User: A tyrosine sits among the strands of my target, a bacterial DUF4783 domain-containing protein, and I have a 92-residue helical minibinder to pair with it.

The target sequence: MYNNIQFIVKRYSINLMLLIIMSINSSFINQENTIEKIKKAIEITSPREIINLLHDDYELNIENELINSNKNKTELVLKNFFDQQPLKTLNFIHEGEVNNEINYILAEYKTETSSYSIIIFIKKKFDNLKISRLIINKE

The starting binder: NDEGLSPGERRRKRRRLKRQAEAAIARVDFSPEDYEILLELIEENIADGKALGEEAAEQVAELYRKYGEDPRKKSMVKRLQDAISEELDAMN

A model of the two together, with the target as the first chain:
């Protein structure tokens, strides 16, 4: 009696797990694609691509200069940073979550002469992930 | 406990996820015995997801264990820890 029930549960458990995974994974797949877009924008050092990924209420903190919700200024500041500090090596050290609502990324941005930490916080806006904070500090 | 959500809001989110999983298995014609066992498996997977808030703290602790002897990376991890703390405070 138990053996027949356990066999049936094992068969249906595999099929049900696949259905649940498909139902849940569509959201996770979209999140991963957006996070990869953010990482790529940093990797190609594109101010335009970065500002297109910014949340409306974002904060940029670069070398202790704060910019809130001013995309034109942010694009110019990022362009100047990337021009003055050309990327040689980018290392994404860690990715994680805060409270299931905020993703974060820690990266090391190395130039010929310097090393910078980059910290990125990512929040949802209307089911889309956007950068809510971008923090760049010289190490 | 999710920092952007009250205990009541967190409980409501859990019930919503459970209802979504129940609707998915209801589309498959299971016996009553199989249905009960599958509901238990679904609840276990949803409950595991609820611990993610504490995982940020453990992730930072693991980064200190991994990079604590590299002064540059330790400084980067401290900056990350401080930034996460600011996010958690802002959620309150």
């Amino acid at each position: 009696m138990y053996n027949n029930i356990q066999f049936i549960v094992k068969r249906y458990s595999i099929n049900l797990m696949l259905l649940i995974i498909m139902s849940i994974n569509s959201s996770f797949i979209n999140q991963e694609n957006t996070i990869e877009k953010i990482k790529k924008a940093i990797e190609i050092t594109s101010p335009r691509e970065i500002i297109n990924l910014l949340h409306d209420d974002y904060e940029l903190n670069i070398e202790n200069e704060l910019i809130n919700s001013n995309k034109n200024k942010t694009e110019l500041v990022l362009k100047n940073f990337f021009d003055q500090q050309p990327l040689k090596t980018l290392n994404f050290i860690h990715e994680g979550e805060v409270n299931n609502e905020i993703n974060y990324i820690l990266a090391e941005y190395k130039t010929e002469t310097s090393s910078y930490s980059i910290i990125i916080f990512i929040k949802k806006k209307f089911d889309n992930l956007k950068i809510s904070r971008l923090i760049i500090n010289k190490e | 406990n999710d920092e952007g959500l009250s205990p009541g809001e967190r409980r409501r989110k859990r019930r919503r996820l459970k209802r979504q999983a129940e609707a998915a298995i209801a589309r498959v014609d299971f016996s009553p015995e199989d249905y009960e066992i599958l509901l238990e498996l679904i609840e276990e997977n949803i409950a595991d997801g609820k611990a993610l808030g504490e995982e940020a703290a453990e992730q930072v602790a693991e980064l200190y264990r991994k990079y604590g002897e590299d002064p540059r990376k330790k400084s980067m991890v401290k900056r990350l820890q401080d930034a996460i703390s600011e996010e958690l405070d802002a959620m309150n």

Advisor: Every structure and effect described here is computed from a model of the interface, not measured. The tyrosine is the target's Y104. All substitutions are in the binder, and each mutant is compared with the parent sequence, the best design up to that point.

User: If Y67→W and L80→M are made together, would you call the result a stronger or weaker binder?

Advisor: Weaker, by prediction. The pair enlarges an aromatic ring in helix 2 and puts a more flexible side chain in helix 3. Neither the starting binder nor the mutant docks convincingly, so contacts cannot explain the decline.

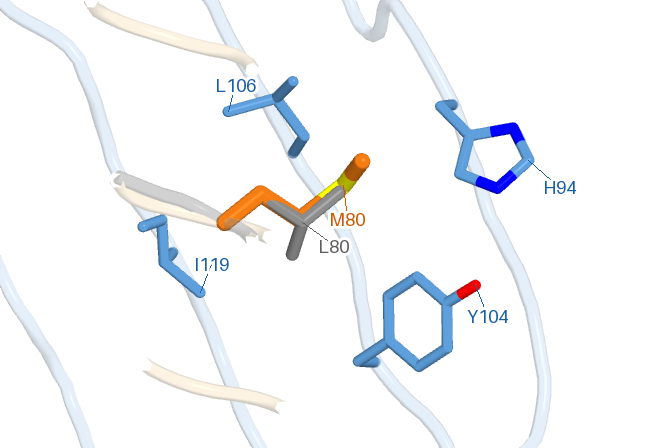
L80→M near the target's H94, Y104, L106 and I119, with the old side chain gray, the new one orange and target residues blue. Only one of the repeated predictions is pictured each time, with dashes for its possible hydrogen bonds; the description keeps to bonds found in a majority of the models.

User: Does M91→L confer improved recognition of the target?

Advisor: No; predicted recognition is essentially unaffected. One hydrophobic residue replaces another at the end of helix 3, and the binder's placement stays uncertain.

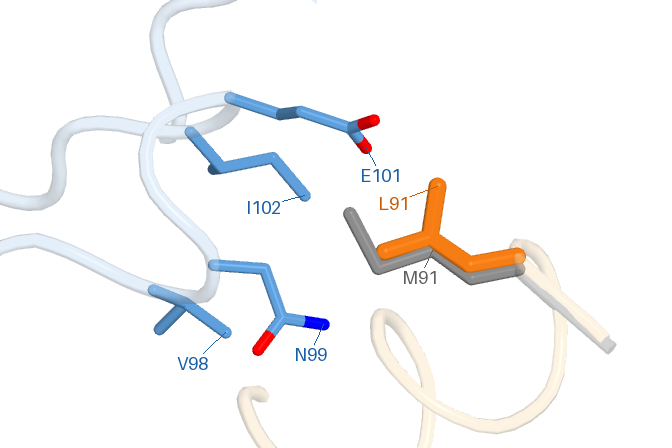
M91→L beside the target's V98, N99, E101 and I102.

User: Would Y67→Q with E87→F make the binder better?

Advisor: Probably not; it looks worse in the model. Helix 2 loses an aromatic ring, while helix 3 trades a negative charge for one. No dependable binding mode emerges, and either substitution could be responsible.

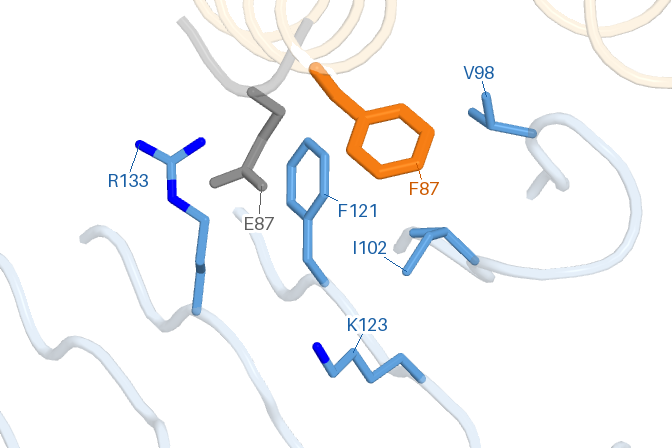
E87→F with the target's I102, F121, K123 and R133.

User: Categorise R72→F plus A83→Y: affinity-enhancing, affinity-reducing, or affinity-neutral.

Advisor: Affinity-neutral, as computed. Two new aromatic rings in helix 3 offer more surface to bury, yet the binder still finds no clear place on the target.

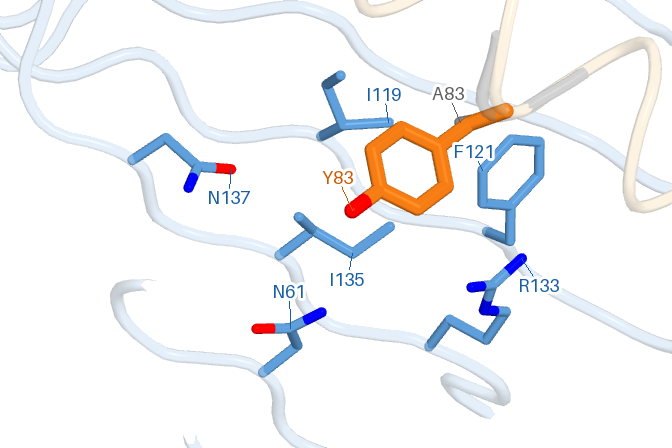
A83→Y near the target's I119, F121, R133 and I135.

User: In what direction, if any, would E87→D move binding to the target?

Advisor: Downward, the prediction says. Aspartate keeps the charge but is one carbon shorter. Reach may therefore matter at this helix 3 position, though neither version docks reliably enough to show it.

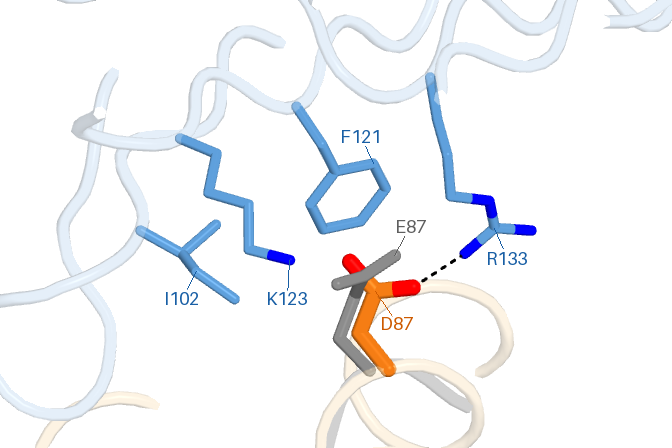
E87→D alongside the target's F121, K123 and R133.

User: With E3→S, is the binder stronger or weaker?

Advisor: Neither; it is predicted to be comparable to before. The substitution removes a charge from the loop at the binder's N-terminus, and the serine makes no lasting contact with the target.

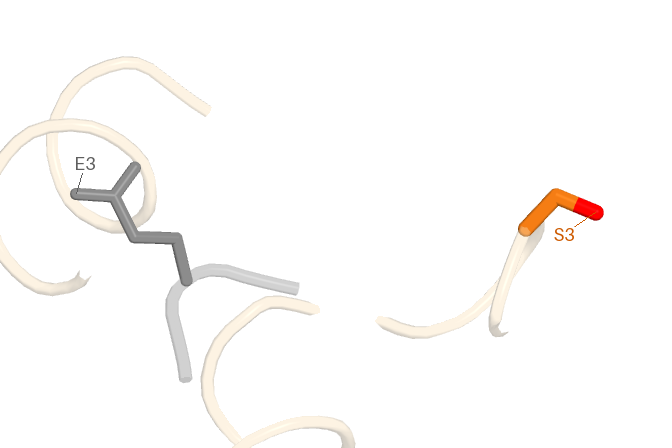
E3→S, with no target residue close enough to draw.

User: Do Q59→L and E87→N together improve recognition?

Advisor: No, modelled recognition worsens. Helix 2 loses a hydrogen-bonding amide and helix 3 loses a charge, with docking uncertain before and after. Every mutant so far that alters E87 fares worse, although only the aspartate isolates that position.

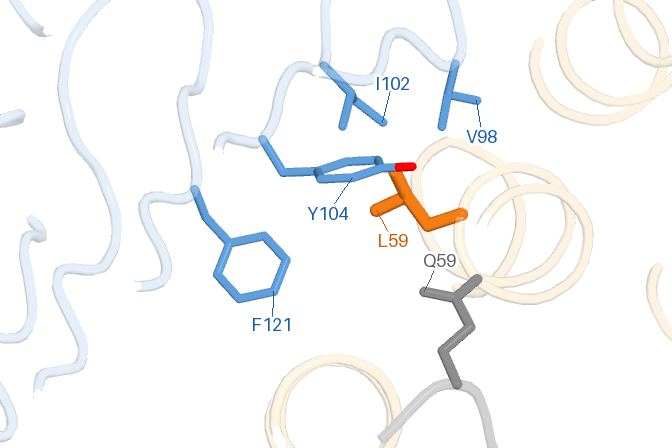
Q59→L near the target's V98, I102, Y104 and F121.

User: Would M76→Q make the binder better?

Advisor: Probably not; the prediction is worse. Glutamine is close to methionine in size but polar, so this part of helix 3 may need hydrophobic surface. There is no trustworthy complex to check that against.

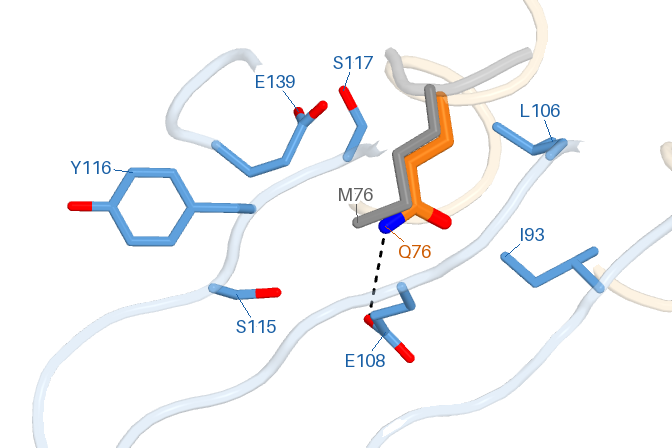
M76→Q among the target's L106, E108, S117 and E139.

User: How would you categorise the effect of L41→Q with N45→R on affinity?

Advisor: Affinity-enhancing in the model, and this mutant becomes the parent sequence. The binder now has a well-defined position, yet neither new helix 2 residue steadily touches the target. Replacing a leucine with a polar residue and adding a charge might influence how the helices settle together, but the contacts do not explain the gain, and neither substitution can be credited alone.

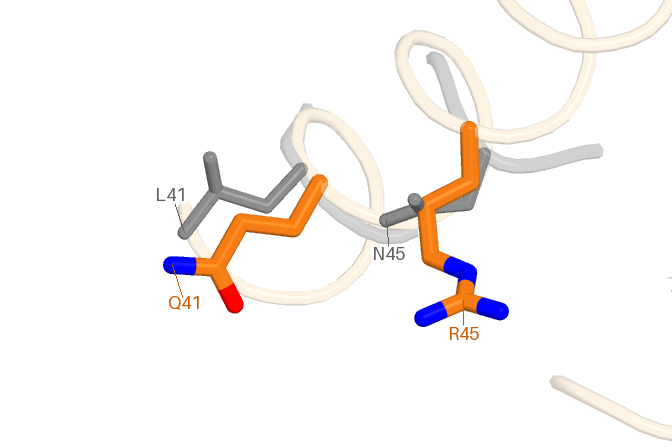
L41→Q and N45→R, with no target residue within drawing range.

User: Which way, if any, would Q59→N move binding?

Advisor: In no direction; predicted binding stays about where it is. From helix 2, the binder's Q59 hydrogen-bonds to the target's Y104 and to the backbone of E97. The shorter asparagine gives up both and rests against the target's H94, while the backbone of the binder's A83 loses its hydrogen bond to the target's R133. Those bonds appear dispensable, or else the new packing compensates. The parent sequence keeps Q59.

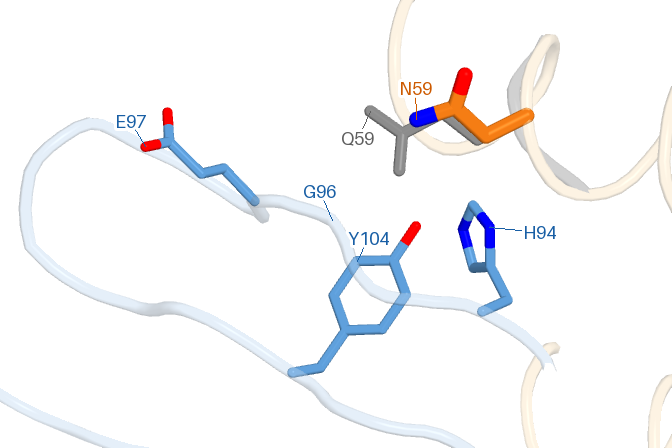
Q59→N with the target's H94, G96, E97 and Y104.

User: Would you call a mutant with S75→K and E87→M stronger or weaker?

Advisor: Much weaker, as predicted. In helix 3 of the parent sequence, S75 hydrogen-bonds to the target's E139, and E87 lies against the target's F121 while forming a salt bridge with R133. The mutant no longer docks reliably. Methionine cannot make that salt bridge, and a need for a long acidic side chain would fit all the earlier E87 substitutions, but the lysine may share the blame.

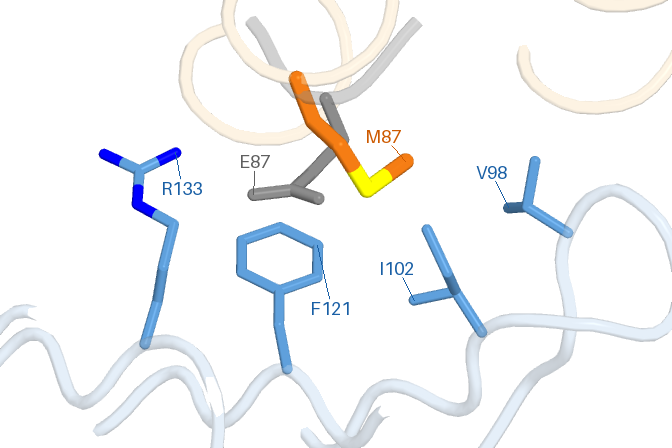
E87→M beside the target's V98, I102, F121 and R133.

User: Does E86→R improve recognition of the target?

Advisor: No, computed recognition worsens sharply. The binder's E86, in helix 3, also forms a salt bridge with the target's R133. Arginine presumably turns that attraction into repulsion, and the binder loses its defined position.

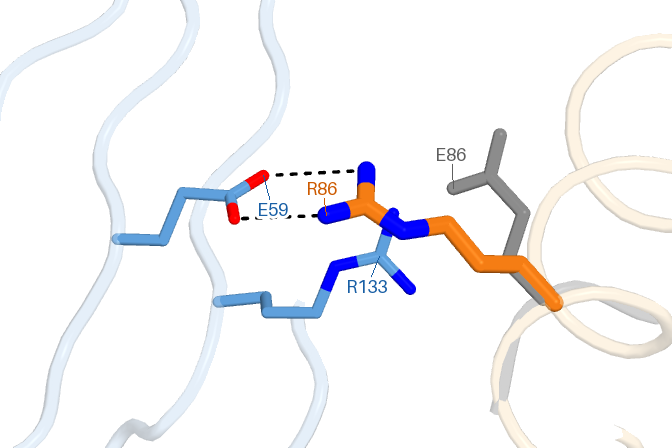
E86→R near the target's E59 and R133.

User: Would L63→I make the binder better?

Advisor: Probably not; it looks far worse in the model. L63 in helix 2 packs against the target's H94, whereas the isoleucine mutant has no convincing placement. Isoleucine is similarly hydrophobic but branches next to the backbone, which may spoil the fit or strain the helix.

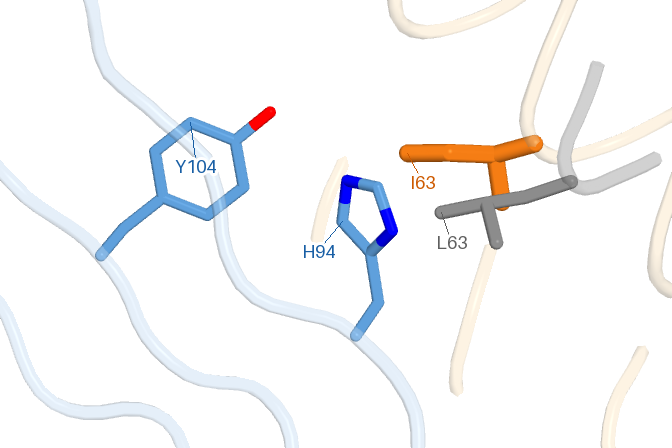
L63→I next to the target's H94 and Y104.

User: Is D34→L affinity-enhancing, affinity-reducing or affinity-neutral?

Advisor: It is predicted to be affinity-enhancing, and it joins Q41 and R45 in the parent sequence. Neither aspartate nor leucine at this helix 2 position keeps in contact with the target, and elsewhere the binder's M91 loses its packing against the target's N99. Leucine's greater helix propensity might help, but the contacts offer no explanation.

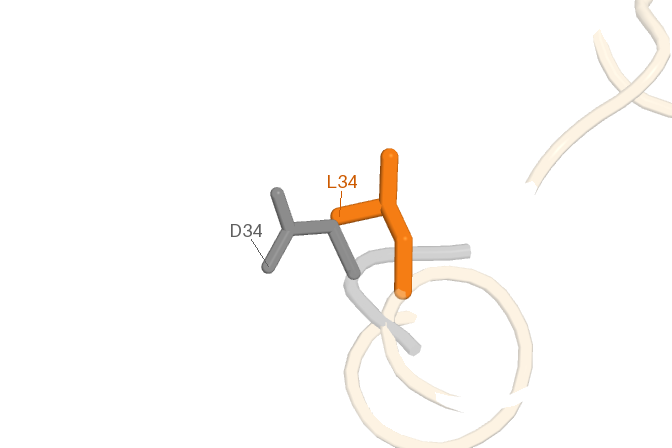
D34→L, with no target residue near enough to show.

User: In what direction would L80→I move binding?

Advisor: Steeply downward, by prediction. From helix 3, L80 nestles against the target's Y104, L106 and I119, a hydrophobic patch on the strands. With isoleucine the docking becomes unreliable. The patch seems to select for leucine's shape, which is compatible with the decline in the earlier double mutant carrying methionine here.

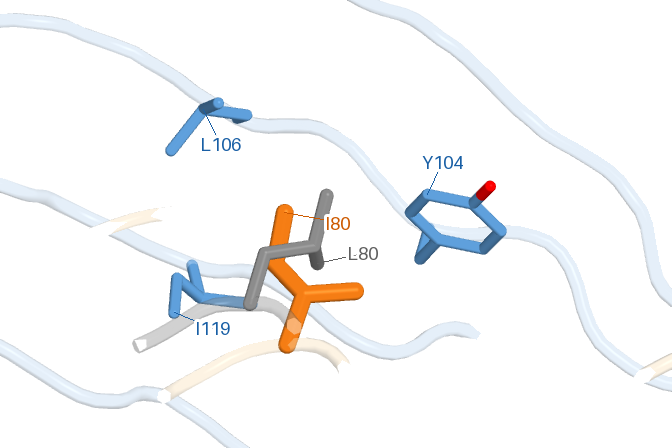
L80→I against the target's Y104, L106 and I119.

User: And with I84→L, is the result stronger or weaker?

Advisor: Stronger in the prediction, so L84 enters the parent sequence. Both side chains pack from helix 3 against the target's Y104 and F121. Elsewhere, the binder's E55 gains a hydrogen bond to the backbone of the target's N99, and the binder's A83 loses contact with the target's I119. Leucine may sit better against the two rings, letting the binder shift a little.

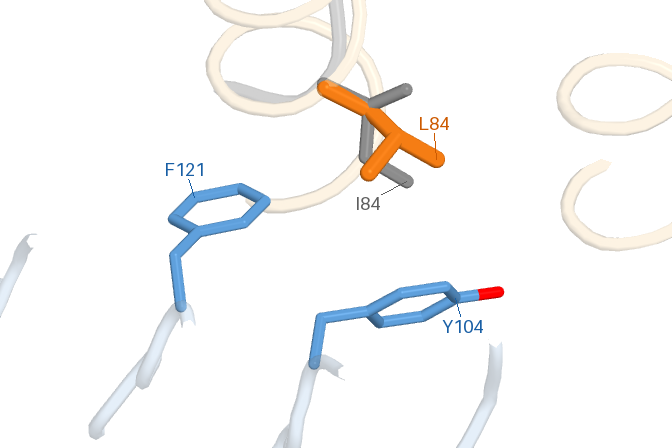
I84→L with the target's Y104 and F121.

User: Does K73→H confer improved recognition?

Advisor: No, predicted recognition falls a long way. K73 in helix 3 lies against the target's I93, and histidine exchanges that contact for a hydrogen bond to the target's E108. Lysine's long hydrocarbon stem probably covers the isoleucine in a way the shorter ring cannot, and the new bond does not make up the loss.

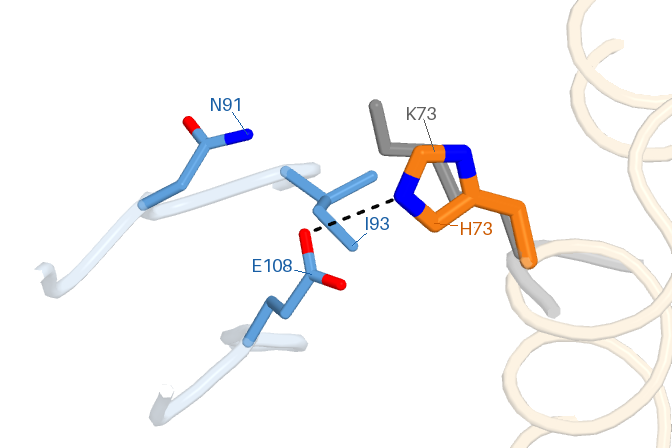
K73→H near the target's N91, I93 and E108.

User: Would R72→K with L84→E make the binder better?

Advisor: Probably not; the modelled result is far worse. In helix 3, R72 packs against the target's S115 and E139, despite lying near the like-charged K110, and L84 covers the target's Y104 and F121. The mutant has no reliable binding mode. Burying a carboxylate against those rings is a plausible cause, since both hydrophobic residues sit there comfortably, but the two substitutions are not separated.

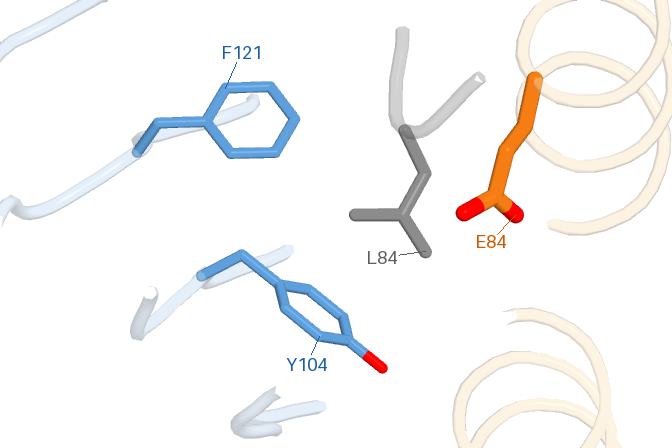
L84→E beside the target's Y104 and F121.

User: Which design comes out best overall?

Advisor: The one carrying D34→L, L41→Q, N45→R and I84→L. It is predicted to bind far better than the starting design and has a confidently modelled interface, although only L84 of those residues steadily touches the target.

Its sequence: NDEGLSPGERRRKRRRLKRQAEAAIARVDFSPELYEILLEQIEERIADGKALGEEAAEQVAELYRKYGEDPRKKSMVKRLQDALSEELDAMN

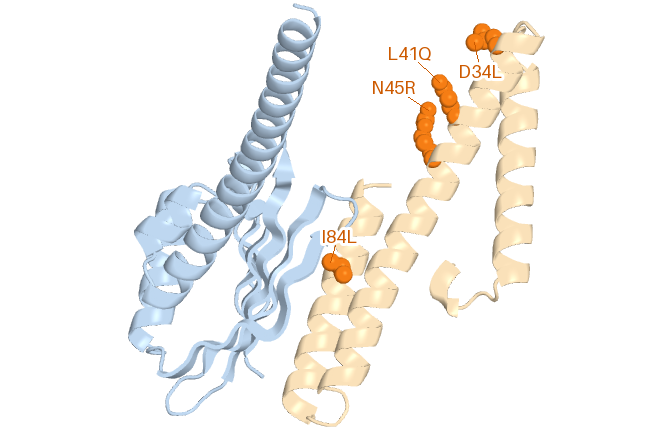
The whole final complex, with the target pale blue, the binder pale orange and the side chains that differ from the start as orange spheres.

User: What does this target want from a binder?

Advisor: The predictions favor helices laid across its strands, with a hydrophobic centre and polar partners at the edges. The binder's L80 and L84 cover the target's Y104, L106, I119 and F121, and L63 meets the target's H94. Leucine beats isoleucine at all three positions. Nearby, the binder's M76 reaches the target's L106, and its K73 and Y67 lie against the target's I93.

At one edge, the target's R133 pairs with the binder's E86 and E87, where glutamate is favored. At another, the target's E139 takes a hydrogen bond from the binder's S75 and a salt bridge from R79, though neither is tested alone. The binder's position 59 accepts either glutamine or asparagine, and positions away from the interface, such as 34, can still matter.

The predictions argue against isoleucine in place of the contact leucines, glutamine at 76, histidine at 73, a shortened acid at 87 and a positive charge at 86. Less certainly, they also disfavor a charge at 84, against the target's aromatic rings.